Researcher: The target is a Bradyrhizobium protein containing a polymerase nucleotidyl transferase domain, and the partner is a 63-residue minibinder.

Target sequence: MPESCLNEYHLQFLQLLIRRGARFLVIGGQARAVHEGVSTRDLDIWVDVAAGSRPALEGALISWTTKYPVHSAADFSPPLPLRPGVQIKFPDADVYFLGADGEPKEIGPADCIDILTSIGPADFAAHYDRADWREIAGLRLPFLARGDLDAISPPKSTP

Starting binder: MEEKMKELEEKLKQQKEIEPDAYEVNPEVGSVILKNPSKEIFEKLVKFLKENGYFFIPIRLLR

Computed backbone of the complex, before any changes:
Amino acid sequence: MPESCLNEYHLQFLQLLIRRGARFLVIGGQARAVHEGVSTRDLDIWVDVAAGSRPALEGALISWTTKYPVHSAADFSPPLPLRPGVQIKFPDADVYFLGADGEPKEIGPADCIDILTSIGPADFAAHYDRADWREIAGLRLPFLARGDLDAISPPKSTP
Amino acid sequence: MEEKMKELEEKLKQQKEIEPDAYEVNPEVGSVILKNPSKEIFEKLVKFLKENGYFFIPIRLLR
């Protein structure tokens, strides 16, 4: 199991979070993948929205979004709703990149990033303190601990 | 990634097929943003990236 299921789109986002100093945990299928070797395509992360960590997270999300133009951000940087119980999904617009075959490919729903600000009553700091840190593609990434996989799951969407 | 994106931005500024007003390079994120692009502008950027060996660079369409 030398490789994770994280793709380049996922890794660029996680690198941005790290560079900005945002705290997060990789959860869900990607966390299960690094512990159990299962396959998954999407990325679920649990982000720290405590007051001391929120500015870094806001800066990363504003930089990542295409919904708010970067060079006009001073007039159009409304506070993101980074309170418990929020889910944010990317891509928020059309995103393409060239694959190895030279064809532009859209980042579709199967490869989306789901960002969760809370998971029930769970304490982010406690789970972060026991995170399983792995090096993936040159990044040090905190995965939800193996013992926490069953208790800490992203909410399942129902139609 | 940031060094690669700065090189990409410099090469993009040197070519003349895509006007500077049509794009923005975000080195922190590692992406190219196209500002309300036509199909022609999108295809020119894809050609540029391919010819210069830039793969897996997100192209984001700002509308």

Where do they meet?

Modeller: The binder's third strand pairs with the target's backbone from Asp94 to Leu98. Beside that strand lie target helices bearing Glu8, Gln12, Leu16, Arg20, Ser63 and Trp64, and a loop running to Pro104. Nothing here is measured in a lab: both structures and outcomes come from computer prediction.

Researcher: Each trial alters the best binder so far, the incumbent. The first makes the swaps F56D and R60Y. Phe56 rests on the target's Glu8, Phe97, Gly99 and Ala100, and Arg60 on its Trp64, Thr66 and Val95. Are they worth keeping?

Modeller: Yes, predicted binding improves, and both stay. Asp56 retains the Phe97 contact and backbone hydrogen bonds to the target's Gln12 and Leu98, while Tyr60 lies against Thr66 and Val95. A ring may suit that patch, but neither swap is isolated.

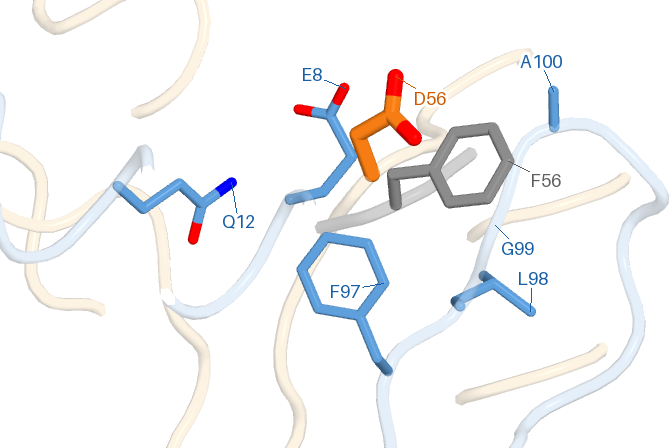
F56D beside the target's Glu8, Gln12 and Phe97, with the old side chain gray, the new one orange and target residues blue. Each close-up shows one of several predicted models, with close polar atoms joined by dashes; some don't hold up in repeat predictions, and the text doesn't count them.

Researcher: Next come F55I and D56R. Phe55 covers the target's Gly99, Ala100 and Gly102, and Asp56 touches its Phe97. Does this version bind better than the incumbent?

Modeller: Yes, modelled binding improves, so it takes over. Ile55 reaches only Ala100, but Arg56 forms a salt bridge with the target's Glu8, and the binder's Lys50 gains one with Glu103. Replacing a negative charge near Glu8 with a positive one plausibly helps.

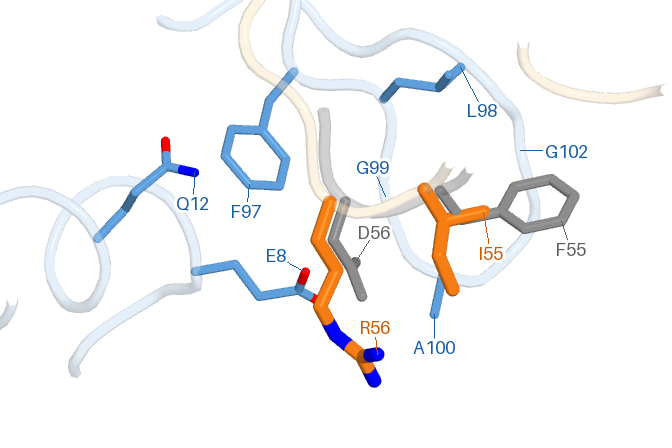
D56R and F55I with the target's Glu8, Phe97 and Ala100.

Researcher: Take V25F and K50H. Val25 has no steady partner on the target, while Lys50 meets its Gly102 and Glu103. Would binding suffer?

Modeller: Yes, it is predicted to, and the incumbent stays. His50 touches the target's Asp101 and Gly102 without the salt bridge, and Phe25 still finds no partner. The lost charge pair may matter, as may extra bulk within the binder.

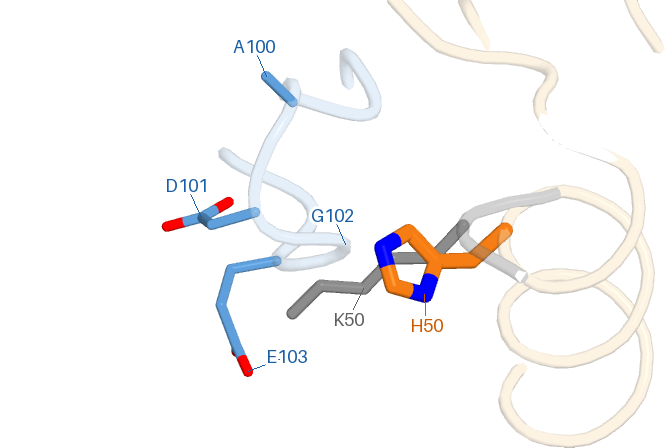
K50H near the target's Asp101, Gly102 and Glu103.

Researcher: Pro58, in the pairing strand, sits against the target's Gln12 and Phe97. Is P58K worth adopting?

Modeller: No, predicted binding falls sharply, leaving no reliable bound arrangement. The target's surface here is largely aromatic and nonpolar, so burying a charge is probably costly.

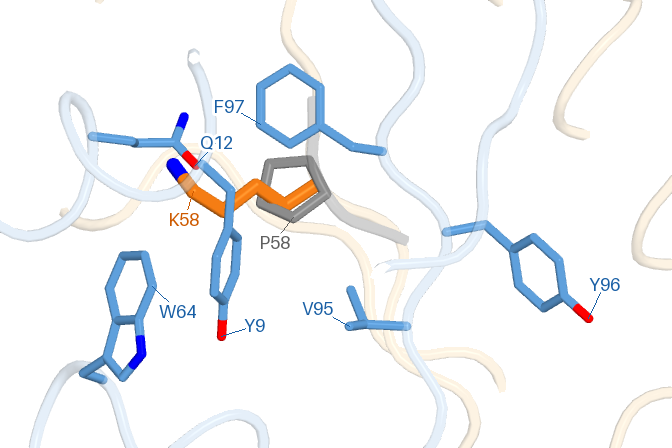
P58K, overlaid on the earlier pose, among the target's Tyr9, Gln12, Trp64 and Phe97.

Researcher: Now V46Q, L49A and Y60F. Val46 touches the target's Pro104, Leu49 its Leu98, and Tyr60 its Thr66 and Val95. Is that an improvement on the incumbent?

Modeller: No, computed binding is far weaker, and the binder cannot be placed with confidence. Making one greasy helix residue polar and shrinking another could undo their packing, though tyrosine's lost hydroxyl may also count.

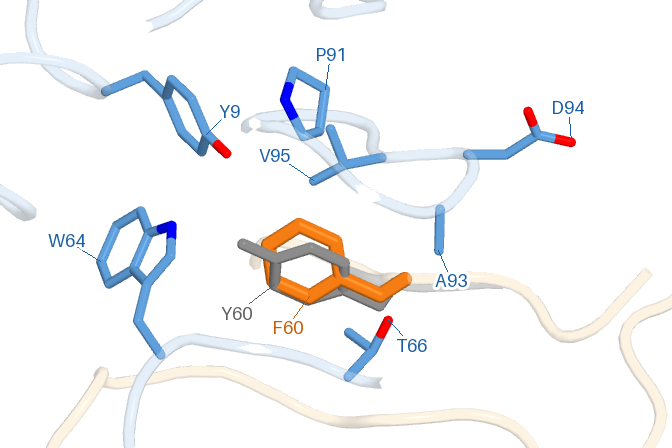
Y60F, overlaid on the earlier pose, near the target's Thr66 and Val95.

Researcher: Consider V46F and R56F, with Val46 on the target's Pro104 and Arg56 paired with its Glu8. Would they harm binding?

Modeller: No, it is expected to hold about steady, and the incumbent remains. Phe46 spreads over the target's Tyr96, Phe97, Leu98 and Pro104. Phe56 keeps the backbone bonds but loses the salt bridge, and the binder's Leu49 leaves Leu98. Gains and losses may cancel.

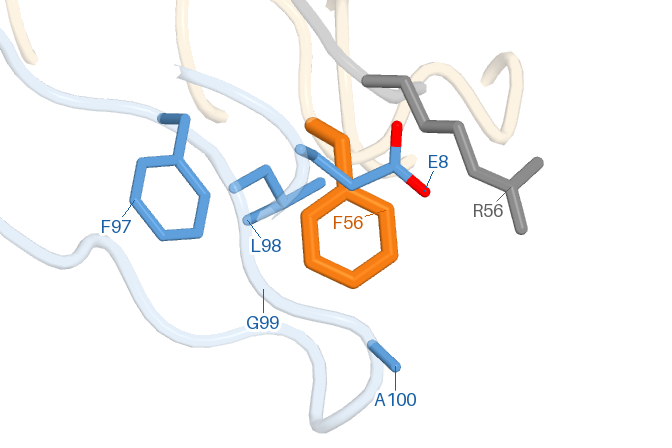
R56F beside the target's Glu8, Phe97 and Ala100.

Researcher: What about E24R, R56I and I57V? Glu24 grazes the target's Val70, Arg56 pairs with its Glu8, and Ile57 bonds to its Leu98 backbone. Are these worth having?

Modeller: No, predicted binding drops steeply, with no dependable pose. Isoleucine cannot form the salt bridge, but neither can the phenylalanine just tolerated, so shape or the other swaps probably contribute.

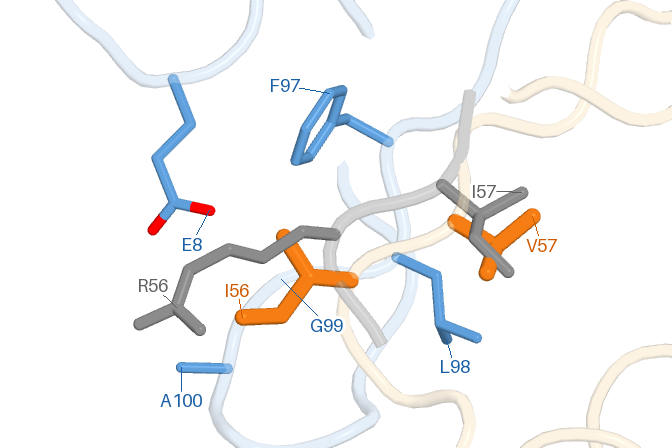
R56I and I57V, overlaid on the earlier pose, by the target's Glu8 and Leu98.

Researcher: Next are E28I and Y60R. Glu28 lies on the target's Leu16, forms a salt bridge with Arg20 and hydrogen-bonds to Ser63 and, through backbone, Arg19. Tyr60 covers the target's Thr66 and Val95. Does this beat the incumbent?

Modeller: No, it is modelled as much weaker and finds no settled position. Isoleucine cannot supply glutamate's polar links. The starting binder docks with Arg60, which makes the swap at 28 the stronger suspect.

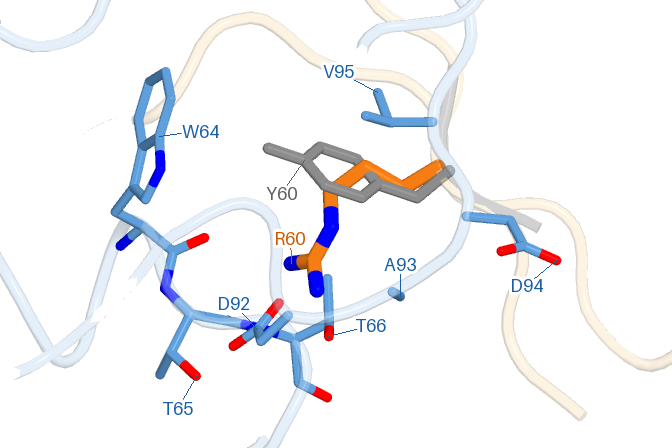
Y60R, overlaid on the earlier pose, near the target's Trp64, Thr66 and Val95.

Researcher: Ile55 touches the target's Ala100. Would I55F alone hurt binding?

Modeller: No, the prediction is about level, so the incumbent keeps isoleucine. The ring adds the target's Gly102 to little effect. This suggests that D56R drove the second trial's gain.

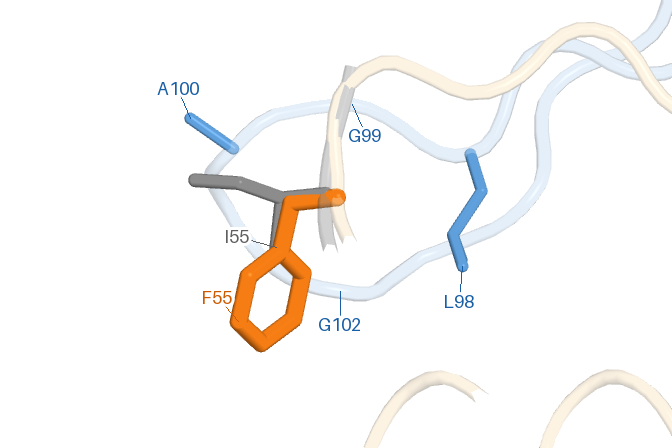
I55F against the target's Ala100 and Gly102.

Researcher: Then E28P, I57L and Y60R. Glu28 holds the target's Arg20 and Ser63, Ile57 pairs with its Leu98, and Tyr60 meets its Thr66 and Val95. Should these be kept?

Modeller: No, expected binding declines greatly, and no trustworthy complex emerges. Proline removes the charge and constrains the loop, but Tyr60 is again lost alongside Glu28, so their effects remain entangled.

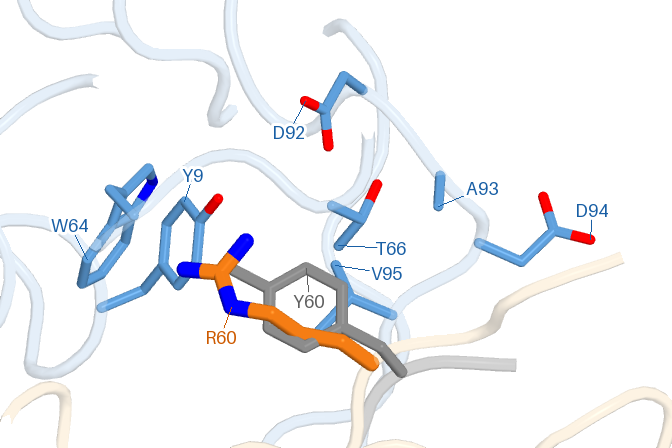
Y60R, overlaid on the earlier pose, by the target's Thr66, Asp94 and Val95.

Researcher: Leu49, on the binder's second helix, rests against the target's Leu98. Does L49W improve on the incumbent?

Modeller: No, predicted binding is far poorer, with the docking left uncertain. Tryptophan is nonpolar too, so the likely trouble is bulk, crowding either the interface or the binder's own core.

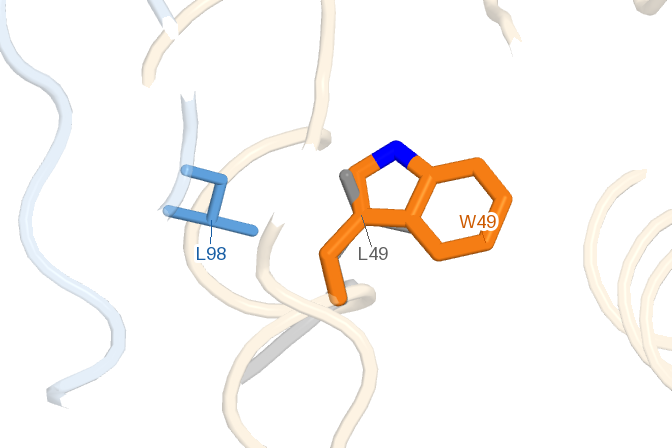
L49W, overlaid on the earlier pose, next to the target's Leu98.

Researcher: Take I33A, L49M and L62Y. Ile33 brushes the target's Val70, Leu49 its Leu98, and Leu62 sits on its Thr66. Would binding suffer?

Modeller: Yes, severely in the prediction, which yields no convincing placement. Reshaping three nonpolar side chains could disturb the fold or the fit, and none can be singled out.

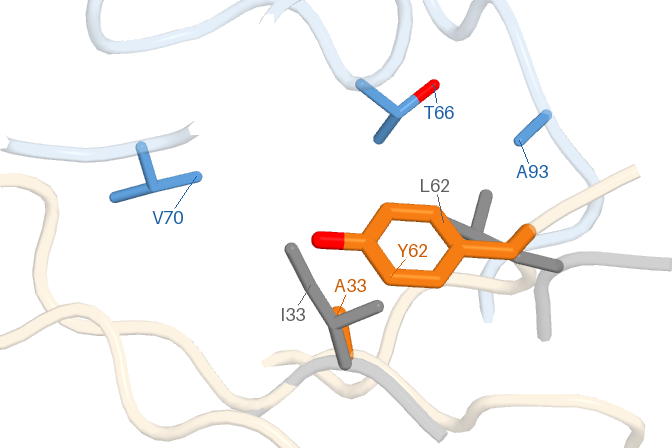
L62Y and I33A, overlaid on the earlier pose, near the target's Thr66 and Val70.

Researcher: Now V46K and I59T. Val46 contacts the target's Pro104, and Ile59 bonds to its Tyr96 backbone. Would they be worth adopting?

Modeller: No, computed binding falls a long way, and the pose is unreliable. Threonine could still make a backbone bond, so the likelier cost is putting polar groups where nonpolar ones sat.

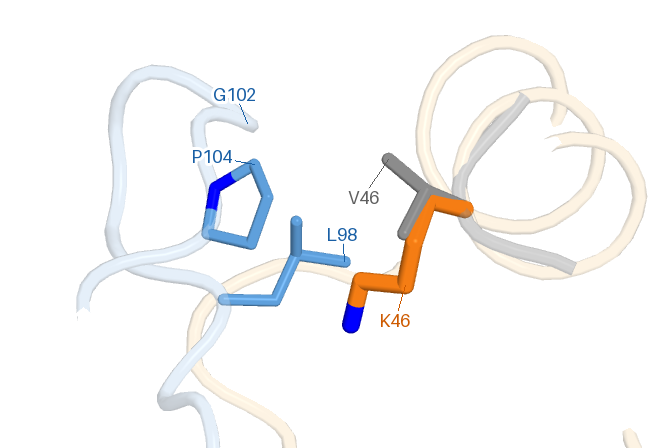
V46K, overlaid on the earlier pose, by the target's Leu98 and Pro104.

Researcher: Next, N26D and R56T. Asn26 hydrogen-bonds to the backbone of the target's Ser63, while Arg56 engages its Glu8, Gln12, Phe97 and Leu98. Is binding better than the incumbent's?

Modeller: No, it is predicted to be much worse. Asp26 finds a salt bridge with the target's Lys67, but Thr56 only touches Glu8, losing both backbone bonds, and the binder's Tyr60 leaves Thr66. The binder appears to shift, loosening the strand pairing.

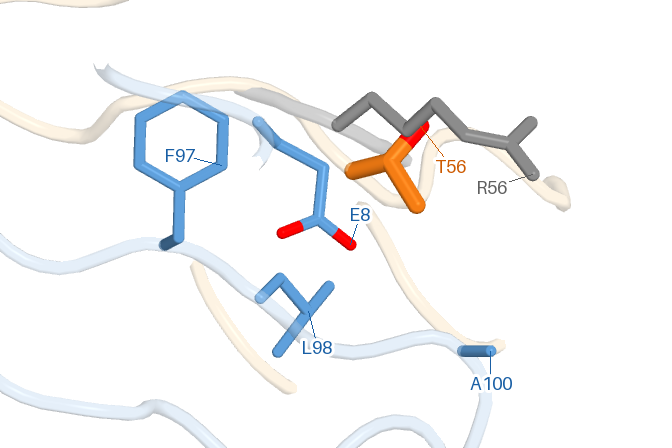
R56T with the target's Glu8, Phe97 and Leu98.

Researcher: Consider E24N, V29T and I55F. Glu24 skims the target's Val70, Val29 lies on its Ser63 and Trp64 with a backbone bond to Gln12, and Ile55 meets its Ala100. Would binding suffer?

Modeller: No, it is expected to improve, and all three carry forward. Asn24 has no steady contact, Thr29 stays on Ser63 and Trp64 without the Gln12 bond, and Phe55 adds Gly102. Since I55F alone is neutral, the other two probably matter, but the contacts do not explain how.

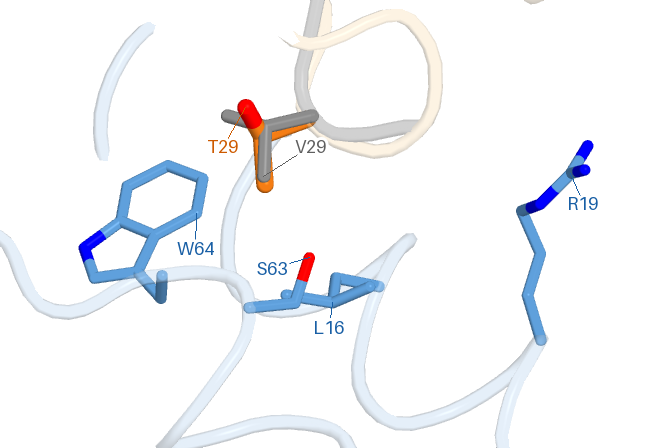
V29T near the target's Leu16, Ser63 and Trp64.

Researcher: Pro58 still sits on the target's Gln12 and Phe97. Is P58L worth keeping?

Modeller: Yes, predicted binding improves, making this the incumbent. Leu58 keeps both contacts and adds the target's Tyr9, Trp64 and Val95. It seems to fill a hydrophobic pocket that proline only partly occupies and charged lysine suits poorly.

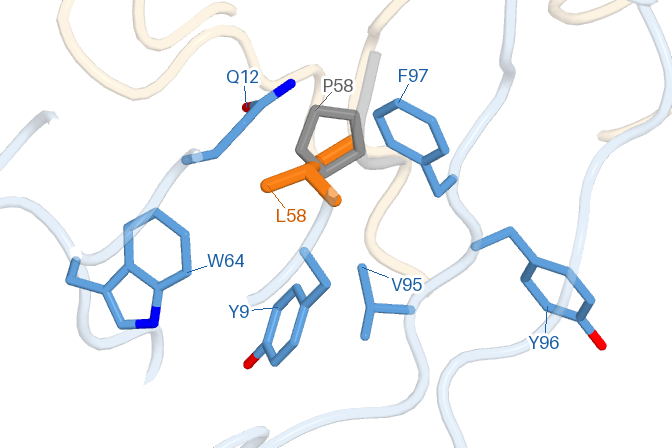
P58L among the target's Tyr9, Gln12, Trp64, Val95 and Phe97.

Researcher: What of E28V, V46S and R63L? Glu28 engages the target's Leu16, Arg20 and Ser63, Val46 its Pro104, and Arg63 just reaches its Asp94. Does this version bind better?

Modeller: No, modelled binding is far weaker, with no credible pose. Losing glutamate's charge pair and valine's nonpolar contact could each contribute, echoing earlier trials at those positions.

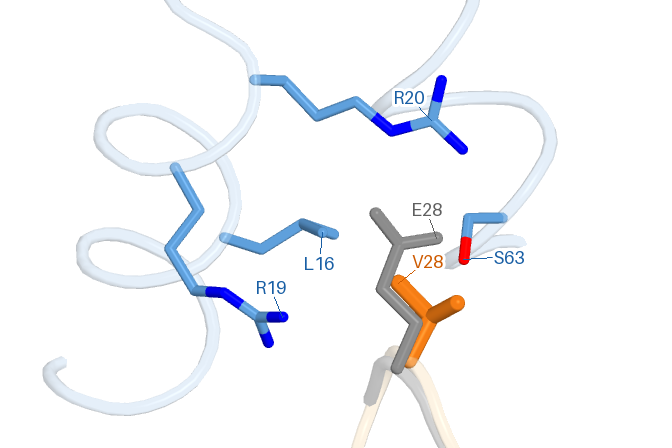
E28V, overlaid on the earlier pose, by the target's Leu16, Arg20 and Ser63.

Researcher: Take T29L, R56L and Y60V. Thr29 touches the target's Ser63 and Trp64, Arg56 pairs with its Glu8, and Tyr60 lies on its Thr66 and Val95. Would binding suffer?

Modeller: Yes, the predicted loss is large, and the incumbent stands. Leu29 trades Ser63 for the target's Leu16, Leu56 keeps the backbone bonds without the salt bridge, and Val60 meets the same partners with a smaller side chain. Those modest changes do not fully explain the drop.

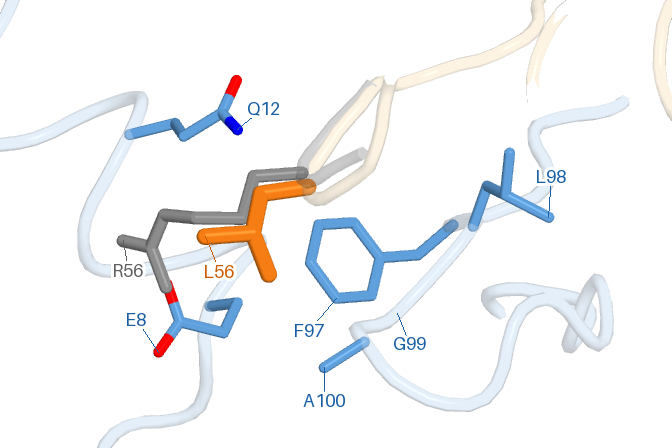
R56L beside the target's Glu8, Phe97 and Gly99.

Researcher: Which design is best overall?

Modeller: The one from the P58L trial, predicted to bind far better than the start, with a confidently modelled interface. Its net swaps are E24N, V29T, F56R, P58L and R60Y.

Final binder: MEEKMKELEEKLKQQKEIEPDAYNVNPETGSVILKNPSKEIFEKLVKFLKENGYFRILIYLLR

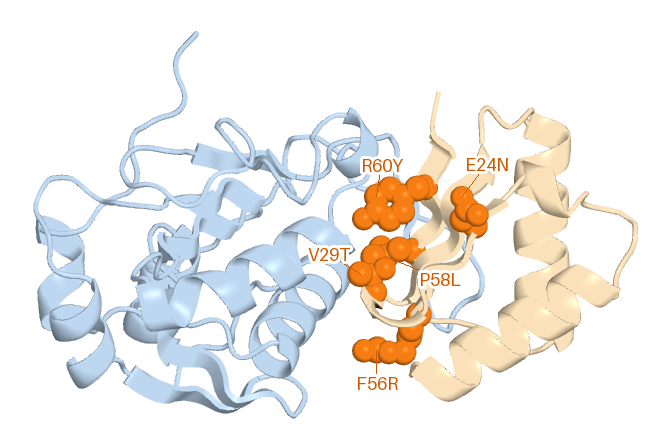
The whole final complex, with the target pale blue, the binder pale orange and side chains that differ from the start as orange spheres.

Researcher: So what does this target want from a binder?

Modeller: The predictions favor a strand, binder positions 56 to 61, paired with the target's Asp94, Tyr96 and Leu98 backbone. Along it they favor arginine at 56 facing Glu8, leucine at 58 in the aromatic pocket and, less certainly, tyrosine at 60 over Thr66 and Val95.

On one flank they favor nonpolar residues at binder positions 42, 46 and 49 against the target's Tyr96, Pro104 and Leu98. On the other, they favor keeping the binder's Glu28 opposite the target's Arg20 and Ser63, with a compact residue at 29. Position 55 accepts isoleucine or phenylalanine.

The clearest things to avoid are lysine at 58 and tryptophan at 49. Polar residues at 46 and the loss of Glu28 also go with large predicted losses, though only ever in combination with other swaps.